# Nanobody design against ribonuclease VapC

Target, ribonuclease VapC from the Bacteroidota/Chlorobiota group: MSVRNVVLDSSAWIEYILDGPNAGEYAKALQAPAERIIVPTVCIFEVYRSIERIVSVKEALAVTMSMQTFTVDILSEGRAREAAMISRTHALSTADAVIYATALAHNADLLTQDADFMKLPSVRYFKRSR

Starting nanobody, numbered sequentially along its chain: EVQLVESGGGLVQPGGSLRLSCAASGYFPRNLVIGWYRQAPGKGREFVAAIDSGGSTEYADSVKGRFTISRDNSKNTVYLQMNSLRAEDTAVYYCAATYFFGAPPAYWGQGTQVTVSS

Predicted complex (target, then binder):
Amino acid sequence: MSVRNVVLDSSAWIEYILDGPNAGEYAKALQAPAERIIVPTVCIFEVYRSIERIVSVKEALAVTMSMQTFTVDILSEGRAREAAMISRTHALSTADAVIYATALAHNADLLTQDADFMKLPSVRYFKRSR
Amino acid sequence: EVQLVESGGGLVQPGGSLRLSCAASGYFPRNLVIGWYRQAPGKGREFVAAIDSGGSTEYADSVKGRFTISRDNSKNTVYLQMNSLRAEDTAVYYCAATYFFGAPPAYWGQGTQVTVSS
């Protein structure tokens, strides 16, 4: 199997960080070399916001700084236009479209437990237990 | 907040063995990479070993074959078995935790002294 890049959507990051039921699946993916794990900056935004609310500002800073160990993809003008087209084509929210556009741009599998992505190409969907 | 408490440091002769423990505590389940750093007098902190919740490990080249890191998830405790100790292993050993291998530590313990001396 060819080696592909990996993108986790924000729910997958949060599941890993908080050791939720699917954390083991995401931990396996995160064993890939750091340069092959692509982090859209919108995921940094969403992870920070969630962890700040659930735990604390200190933890939100710590975890999002740790995410910078991987390859961060800044939302460029070009990526934004790609995401806008993807949002319309696949009826995705703004954040989901940016994340999926990033996965496509990096020839990456998108790992998620969000059913909105389930039918899309290059998506590895993990059903929530419960 | 995540808290890390080291134990097991002490004085040992060269060639001897010592086992360090790091008990981790906190309110929320978290997926943490827990490991050890050490600081010799007058030097910076250096990585020693780390283990993730799934049991994957990393070691500094200087300790490979002599040190073994292990984890008991039921006790939320990480162990460093140090064998064939040398004078250059003398340092304060810190338990440390982060979210991903290779990331800077987010949490530090207080440290425990290891002294290798005849």
């Amino acid at each position: 199997m060819s080696v592909r890049n990996v993108v986790l959507d924000s729910s997958a990051w949060i599941e890993y960080i908080l050791d939720g039921p699917n954390a083991g699946e995401y931990a396996k993916a995160l064993q890939a070399p750091a340069e092959r794990i692509i982090v859209p900056t919108v995921c940094i935004f969403e992870v920070y916001r969630s962890i700040e609310r659930i735990v604390s500002v200190k933890e939100a800073l710590a975890v999002t700084m740790s995410m910078q160990t991987f390859t961060v993809d800044i939302l460029s003008e070009g990526r934004a236009r790609e995401a806008a087209m993807i949002s319309r084509t696949h009826a995705l929210s703004t954040a989901d479209a940016v994340i999926y556009a990033t996965a496509l741009a990096h020839n990456a599998d998108l790992l998620t437990q969000d059913a909105d992505f389930m039918k899309l190409p290059s998506v590895r969907y993990f059903k929530r237990s419960r | 907040e995540v808290q890390l408490v080291e134990s097991g440091g002490g004085l040992v002769q060269p060639g001897g063995s010592l086992r360090l423990s790091c008990a981790a505590s906190g309110y929320f389940p978290r997926n943490l990479v827990i490991g050890w750093y050490r600081q010799a007098p007058g030097k910076g902190r250096e990585f020693v070993a780390a283990i993730d919740s799934g049991g994957s490990t990393e070691y500094a080249d200087s300790v490979k074959g002599r040190f073994t890191i292990s984890r008991d998830n039921s006790k939320n405790t990480v162990y460093l078995q140090m064998n064939s100790l040398r004078a250059e292993d003398t340092a304060v050993y810190y338990c440390a935790a982060t979210y991903f291998f290779g990331a800077p530590p987010a949490y530090w313990g207080q440290g425990t002294q290891v002294t290798v001396s005849s």

All structures and shifts in binding described here are computed predictions, not measurements.

## CDR2 and the target's Asp19 to Gln31 stretch

Q: What happens if the binder changes phenylalanine 28 to threonine, glycine 54 to tyrosine and alanine 106 to phenylalanine?

A: The modelled interface improves, and this mutant becomes the working design. Where glycine had no lasting contact, Tyr54 lies across the target's Ala23, Gly24 and Ala27, hydrogen bonding to Asp19 and the Gly24 backbone. Such small helix residues plausibly leave room for a flat ring. Binder Phe106 also settles against target Ala62, while position 28 stays uninvolved, so Tyr54 cannot take sole credit.

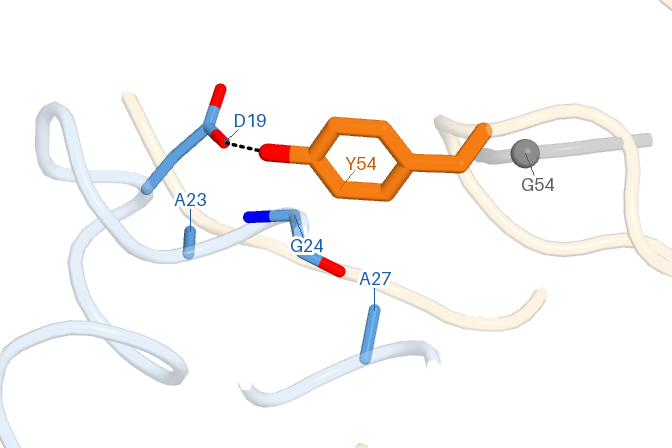
Glycine 54 to tyrosine, with the old side chain gray, the new one orange, and target Asp19, Ala23, Gly24 and Ala27 blue. Each close-up shows one of several predicted models, with close polar atoms joined by dashes; a bond that most other predictions lack is treated as absent in the text.

Q: What about aspartate 52 to phenylalanine, tyrosine 54 to threonine and alanine 103 to isoleucine?

A: The modelled interface deteriorates sharply. No reliable binding arrangement emerges, so there are no new contacts to read. Threonine is probably too short to cover the patch under Tyr54, though the two bulkier residues may also interfere.

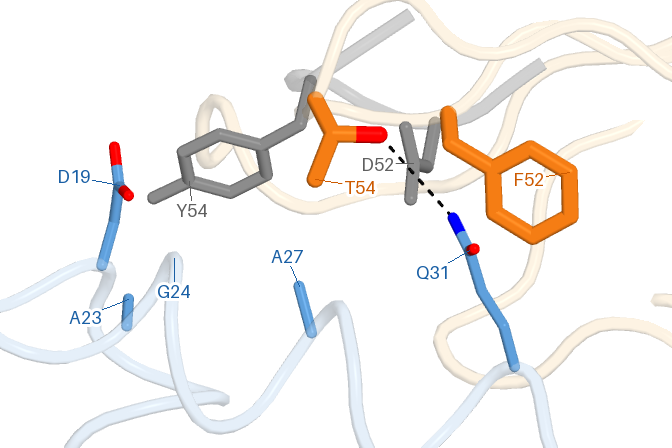
Tyrosine 54 to threonine and aspartate 52 to phenylalanine, with target Asp19, Ala27 and Gln31.

## The hydrophobic center and its flanks

Q: Suppose we change tyrosine 99 to leucine and phenylalanine 100 to isoleucine?

A: A large deterioration of the modelled interface follows, and the binder sits differently. Leu99 moves onto the target's Trp13, Tyr16 and Phe70, formerly covered by Phe100, while Ile100 takes roughly the old place of Tyr99. The hydrogen bond to target Glu59 disappears. Branched side chains seem poor substitutes for this aromatic pair.

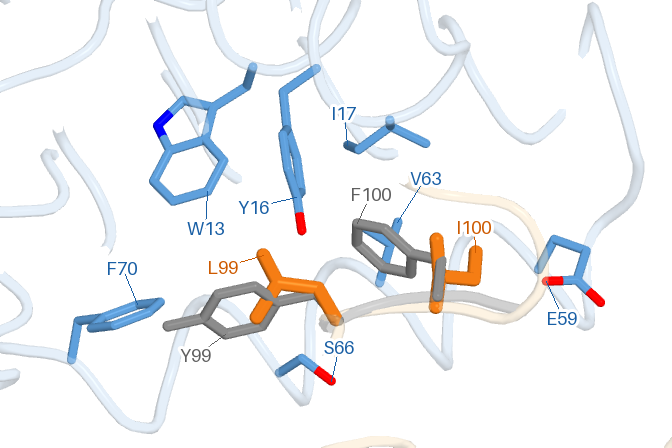
Tyrosine 99 to leucine and phenylalanine 100 to isoleucine, with the old binder overlaid on the new pose, near target Trp13, Tyr16, Glu59 and Phe70.

Q: How does a mutant with asparagine 31 to tryptophan, tyrosine 54 to valine and tyrosine 99 to phenylalanine fare?

A: Its modelled interface deteriorates greatly. Trp31 takes over the target patch that Tyr54 held, but loses asparagine's backbone hydrogen bond to target Ile17. Val54 only grazes target Gln31, and Phe99 has no hydroxyl to offer target Glu59.

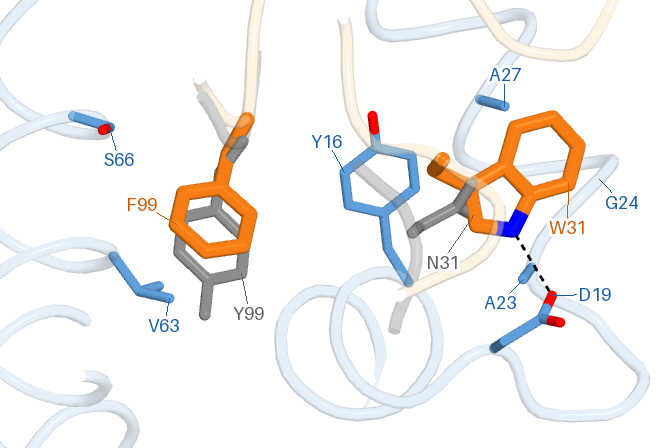
Tyrosine 99 to phenylalanine and asparagine 31 to tryptophan, with target Tyr16, Asp19 and Val63.

Q: And asparagine 31 to methionine, valine 33 to tryptophan and tyrosine 99 to asparagine?

A: The modelled interface deteriorates severely, and the binder cannot be placed with confidence. Asn31 and Tyr99 both supplied hydrogen bonds and packing, so replacing them is a plausible cause, but added bulk at position 33 could matter too.

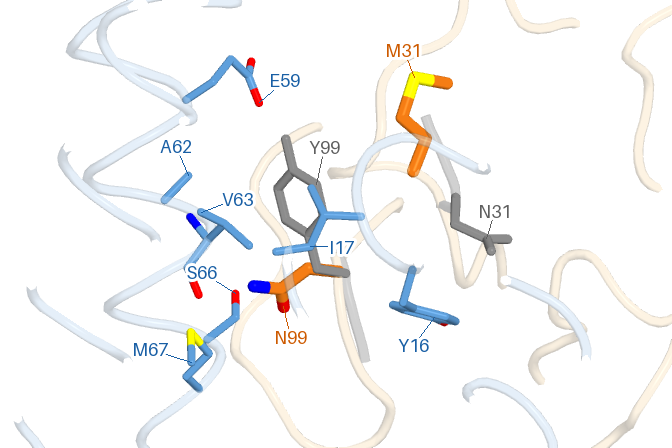
Tyrosine 99 to asparagine and asparagine 31 to methionine, overlaid on the earlier pose, near target Tyr16, Ile17 and Glu59.

Q: What follows from serine 56 to glycine and phenylalanine 106 to valine?

A: Here the modelled interface improves, and both changes join the working design. Binder Phe101 now rests on target Gln31. Yet Ser56's hydrogen bond to Gln31 goes, as do Phe106's packing on target Ala62 and Tyr54's bond to target Gly24. The contacts do not readily explain this gain.

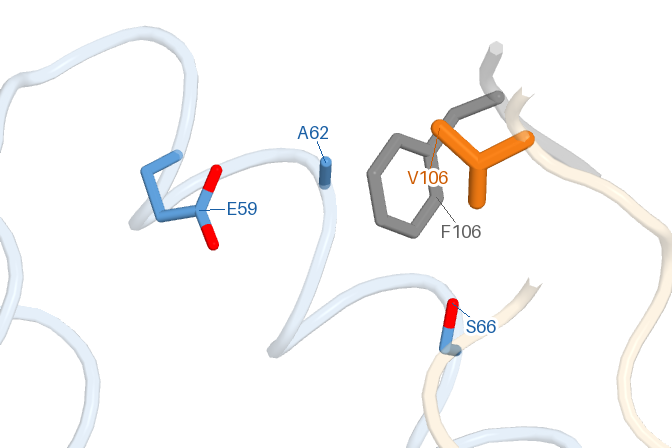
Phenylalanine 106 to valine, with target Glu59, Ala62 and Ser66.

## CDR1 and the target's acidic residues

Q: What do asparagine 31 to serine, serine 53 to tyrosine and tyrosine 99 to phenylalanine do together?

A: They make the modelled interface deteriorate steeply. Ser31 still reaches the target's Tyr16 and Ile17, and Tyr53 finds no stable partner. Phe99 stays packed but cannot hydrogen bond to target Glu59, which is probably part of the cost.

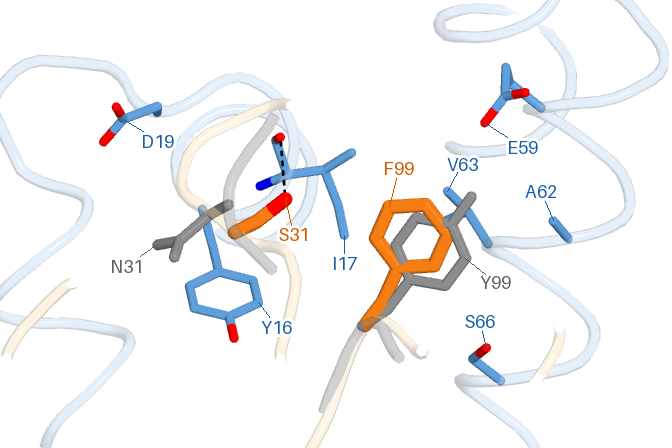
Tyrosine 99 to phenylalanine and asparagine 31 to serine, with target Tyr16, Ile17 and Glu59.

Q: How about arginine 30 to lysine, asparagine 31 to serine and glycine 102 to asparagine?

A: The modelled interface deteriorates by a wide margin. Arg30 formed a salt bridge with target Glu59, whereas Lys30 lies against target Asp19 without forming one. Ser31 loses the backbone bond to target Ile17. New contacts, including a backbone hydrogen bond from Asn102 to target Thr69, apparently cannot compensate.

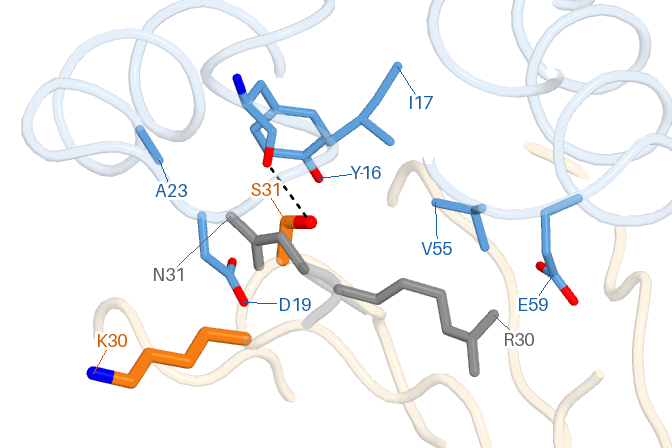
Asparagine 31 to serine and arginine 30 to lysine, with target Ile17, Asp19 and Glu59.

Q: Where do arginine 30 to glutamine, aspartate 52 to alanine and valine 106 to tyrosine lead?

A: To a major deterioration of the modelled interface. Neutral Gln30 gives up the salt bridge and touches target Asp19, Ala52 contacts nothing steadily, and binder Asn31 loses its bond to target Ile17. These losses seem to outweigh Tyr106's broader packing on the target's Ala62, Met65 and Ser66.

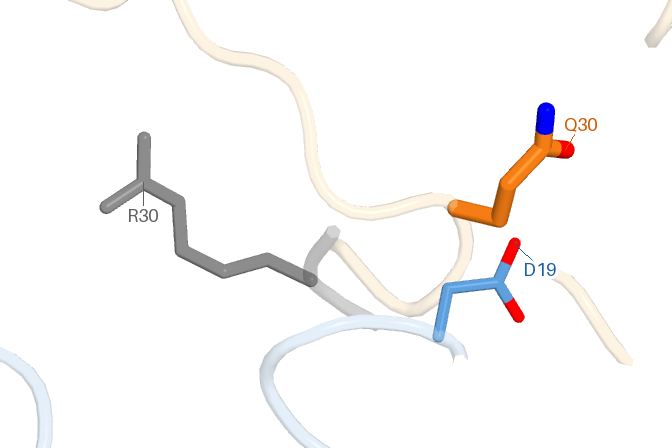
Arginine 30 to glutamine beside target Asp19, with the old binder overlaid on the new pose.

## The loops around the target's Glu59 helix

Q: What would you expect from arginine 30 to lysine, tyrosine 99 to phenylalanine and phenylalanine 101 to alanine?

A: The modelled interface deteriorates heavily. Target Glu59 loses both its salt bridge and the tyrosine's hydrogen bond, which may leave its charge poorly satisfied. Ala101 falls short of target Gln31, and binder Tyr54 no longer bonds to target Asp19.

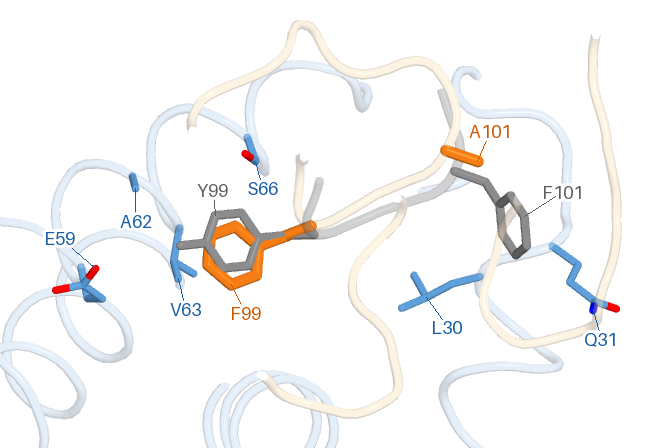
Tyrosine 99 to phenylalanine and phenylalanine 101 to alanine, with target Gln31, Glu59 and Val63.

Q: And from tyrosine 99 to phenylalanine with phenylalanine 101 to isoleucine?

A: This mutant's modelled interface deteriorates. Phe99 covers the same helix residues as tyrosine but lacks its hydrogen bonds to the target's Glu59 and Tyr16, while Ile101 lets go of target Gln31. Preserving the ring's packing appears insufficient.

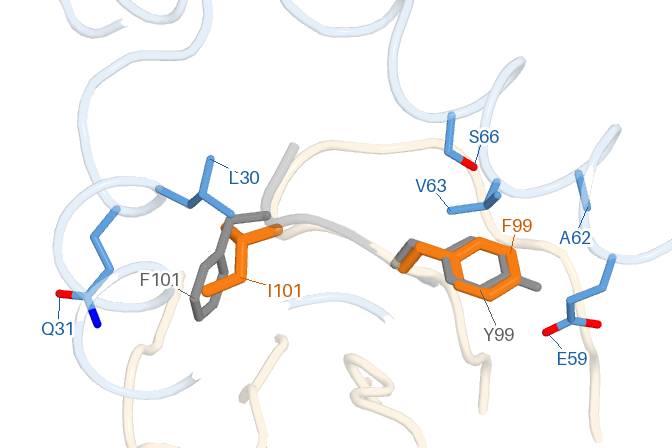
Tyrosine 99 to phenylalanine and phenylalanine 101 to isoleucine, with target Gln31, Glu59 and Ser66.

Q: What if the changes are arginine 30 to glutamine, tyrosine 54 to phenylalanine and valine 106 to methionine?

A: We see the modelled interface deteriorate sharply. Phe54 still covers the target's Ala23, Gly24 and Ala27, and Met106 reaches target Ala62. The likelier costs are polar: the Tyr54 hydrogen bond to target Asp19 and the Arg30 salt bridge to target Glu59 both vanish.

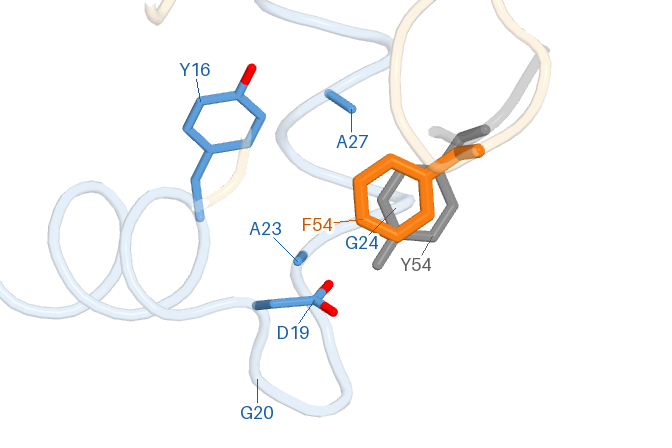
Tyrosine 54 to phenylalanine, with target Asp19, Ala23, Gly24 and Ala27.

Q: How do phenylalanine 101 to asparagine, alanine 103 to glutamate and tyrosine 107 to phenylalanine play out?

A: The modelled interface deteriorates greatly. Asn101 merely brushes target Gln31, and Phe107 loses a faint contact with target Glu59. Glu103 trades packing on target Thr69 for a hydrogen bond to target Ser66. Polar groups may give up too much hydration at this edge.

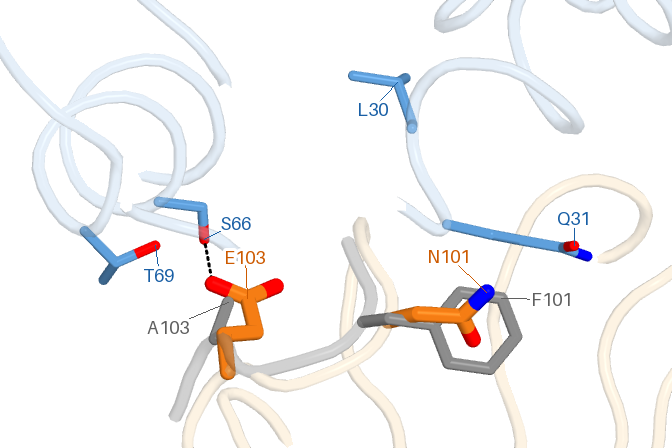
Alanine 103 to glutamate and phenylalanine 101 to asparagine, with target Gln31, Ser66 and Thr69.

Q: What comes of proline 29 to phenylalanine with tyrosine 99 to phenylalanine?

A: With this pair, the modelled interface deteriorates. Phe99 keeps tyrosine's packing and backbone bond, losing only the hydrogen bond to target Glu59. That points to the hydroxyl, although Phe29 also drops proline's light touch on the target's Ile17 and Leu18.

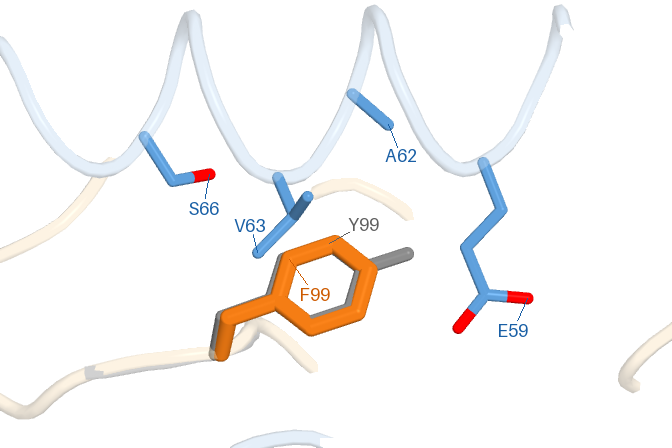
Tyrosine 99 to phenylalanine, with target Glu59, Ala62, Val63 and Ser66.

Q: What about tyrosine 99 to asparagine with alanine 103 to leucine?

A: The deterioration of the modelled interface is severe, with no dependable pose to inspect. Asparagine can hydrogen bond, but probably lacks the reach and surface that tyrosine brings to the target helix. Leu103 may contribute as well.

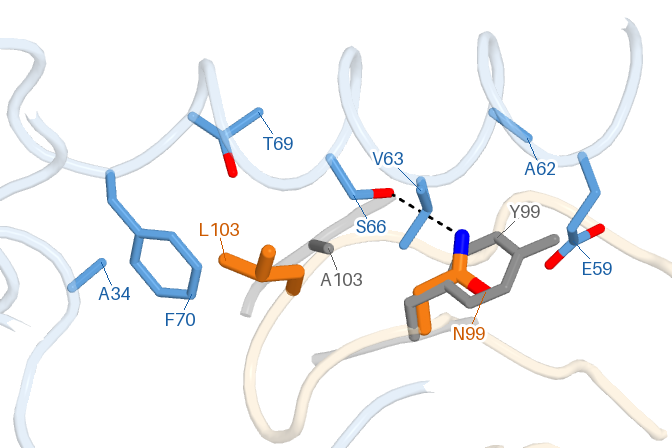
Tyrosine 99 to asparagine and alanine 103 to leucine, with target Glu59, Ser66 and Thr69.

Q: And proline 29 to isoleucine, arginine 30 to lysine and serine 53 to tyrosine?

A: The modelled interface improves, and the working design takes all three changes. Position 30 moves its salt bridge from target Glu59 to target Asp19, which Tyr53 lightly touches. Glu59 gains packing from Ile29 and a hydrogen bond from binder Thr28. Engaging both acids may explain why lysine fares better here than before, even though binder Asn31 and Tyr99 lose their backbone bonds to target Ile17 and Tyr16, respectively.

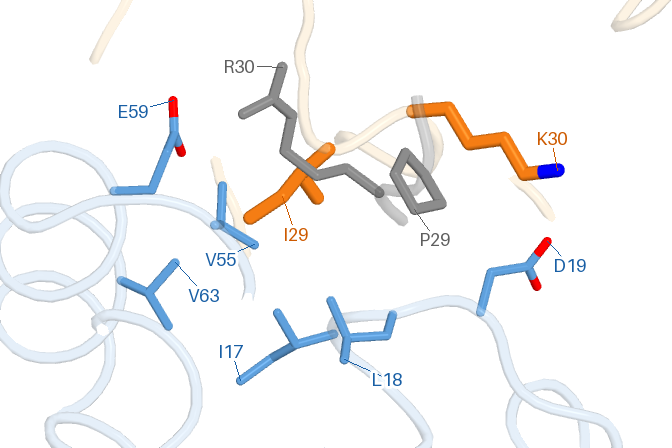
Arginine 30 to lysine and proline 29 to isoleucine, with target Ile17, Asp19 and Glu59.

## The whole interface

This last mutant is the best design overall, with a confidently modelled interface that is much improved over the start. It carries Thr28, Ile29, Lys30, Tyr53, Tyr54, Gly56 and Val106.

Final sequence: EVQLVESGGGLVQPGGSLRLSCAASGYTIKNLVIGWYRQAPGKGREFVAAIDYYGGTEYADSVKGRFTISRDNSKNTVYLQMNSLRAEDTAVYYCAATYFFGAPPVYWGQGTQVTVSS

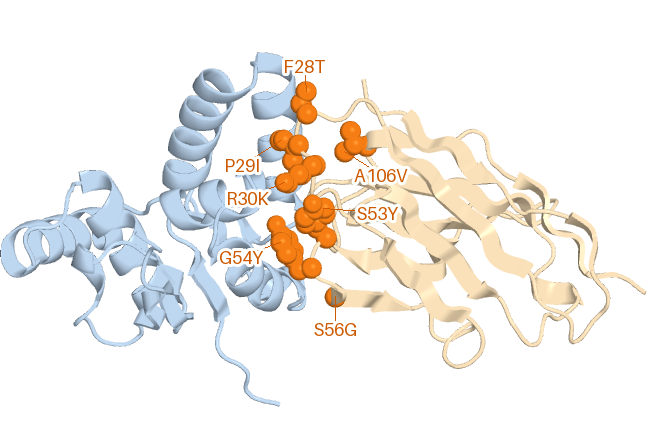
The final complex, with the target pale blue, the binder pale orange and side chains that differ from the start as orange spheres.

No change was tested alone, so the preferences at each position are inferences. The predictions favor three aromatic anchors on the binder: Phe100 against the target's Trp13, Tyr16, Met67 and Phe70; Tyr99 along the target helix, bonding to Glu59; and Tyr54 over the target's Ala23, Gly24 and Ala27, bonding to Asp19.

They also favor a positive residue at binder position 30 that forms a salt bridge, either arginine to target Glu59 or lysine to target Asp19 while Thr28 and Ile29 attend to Glu59. Around these, they favor binder Asn31 against the target's Tyr16 backbone, Phe101 on target Gln31 and a small Ala103 by target Thr69. They disfavor shrinking the aromatic anchors, removing either tyrosine's hydroxyl, neutralizing position 30, or making positions 101 and 103 polar.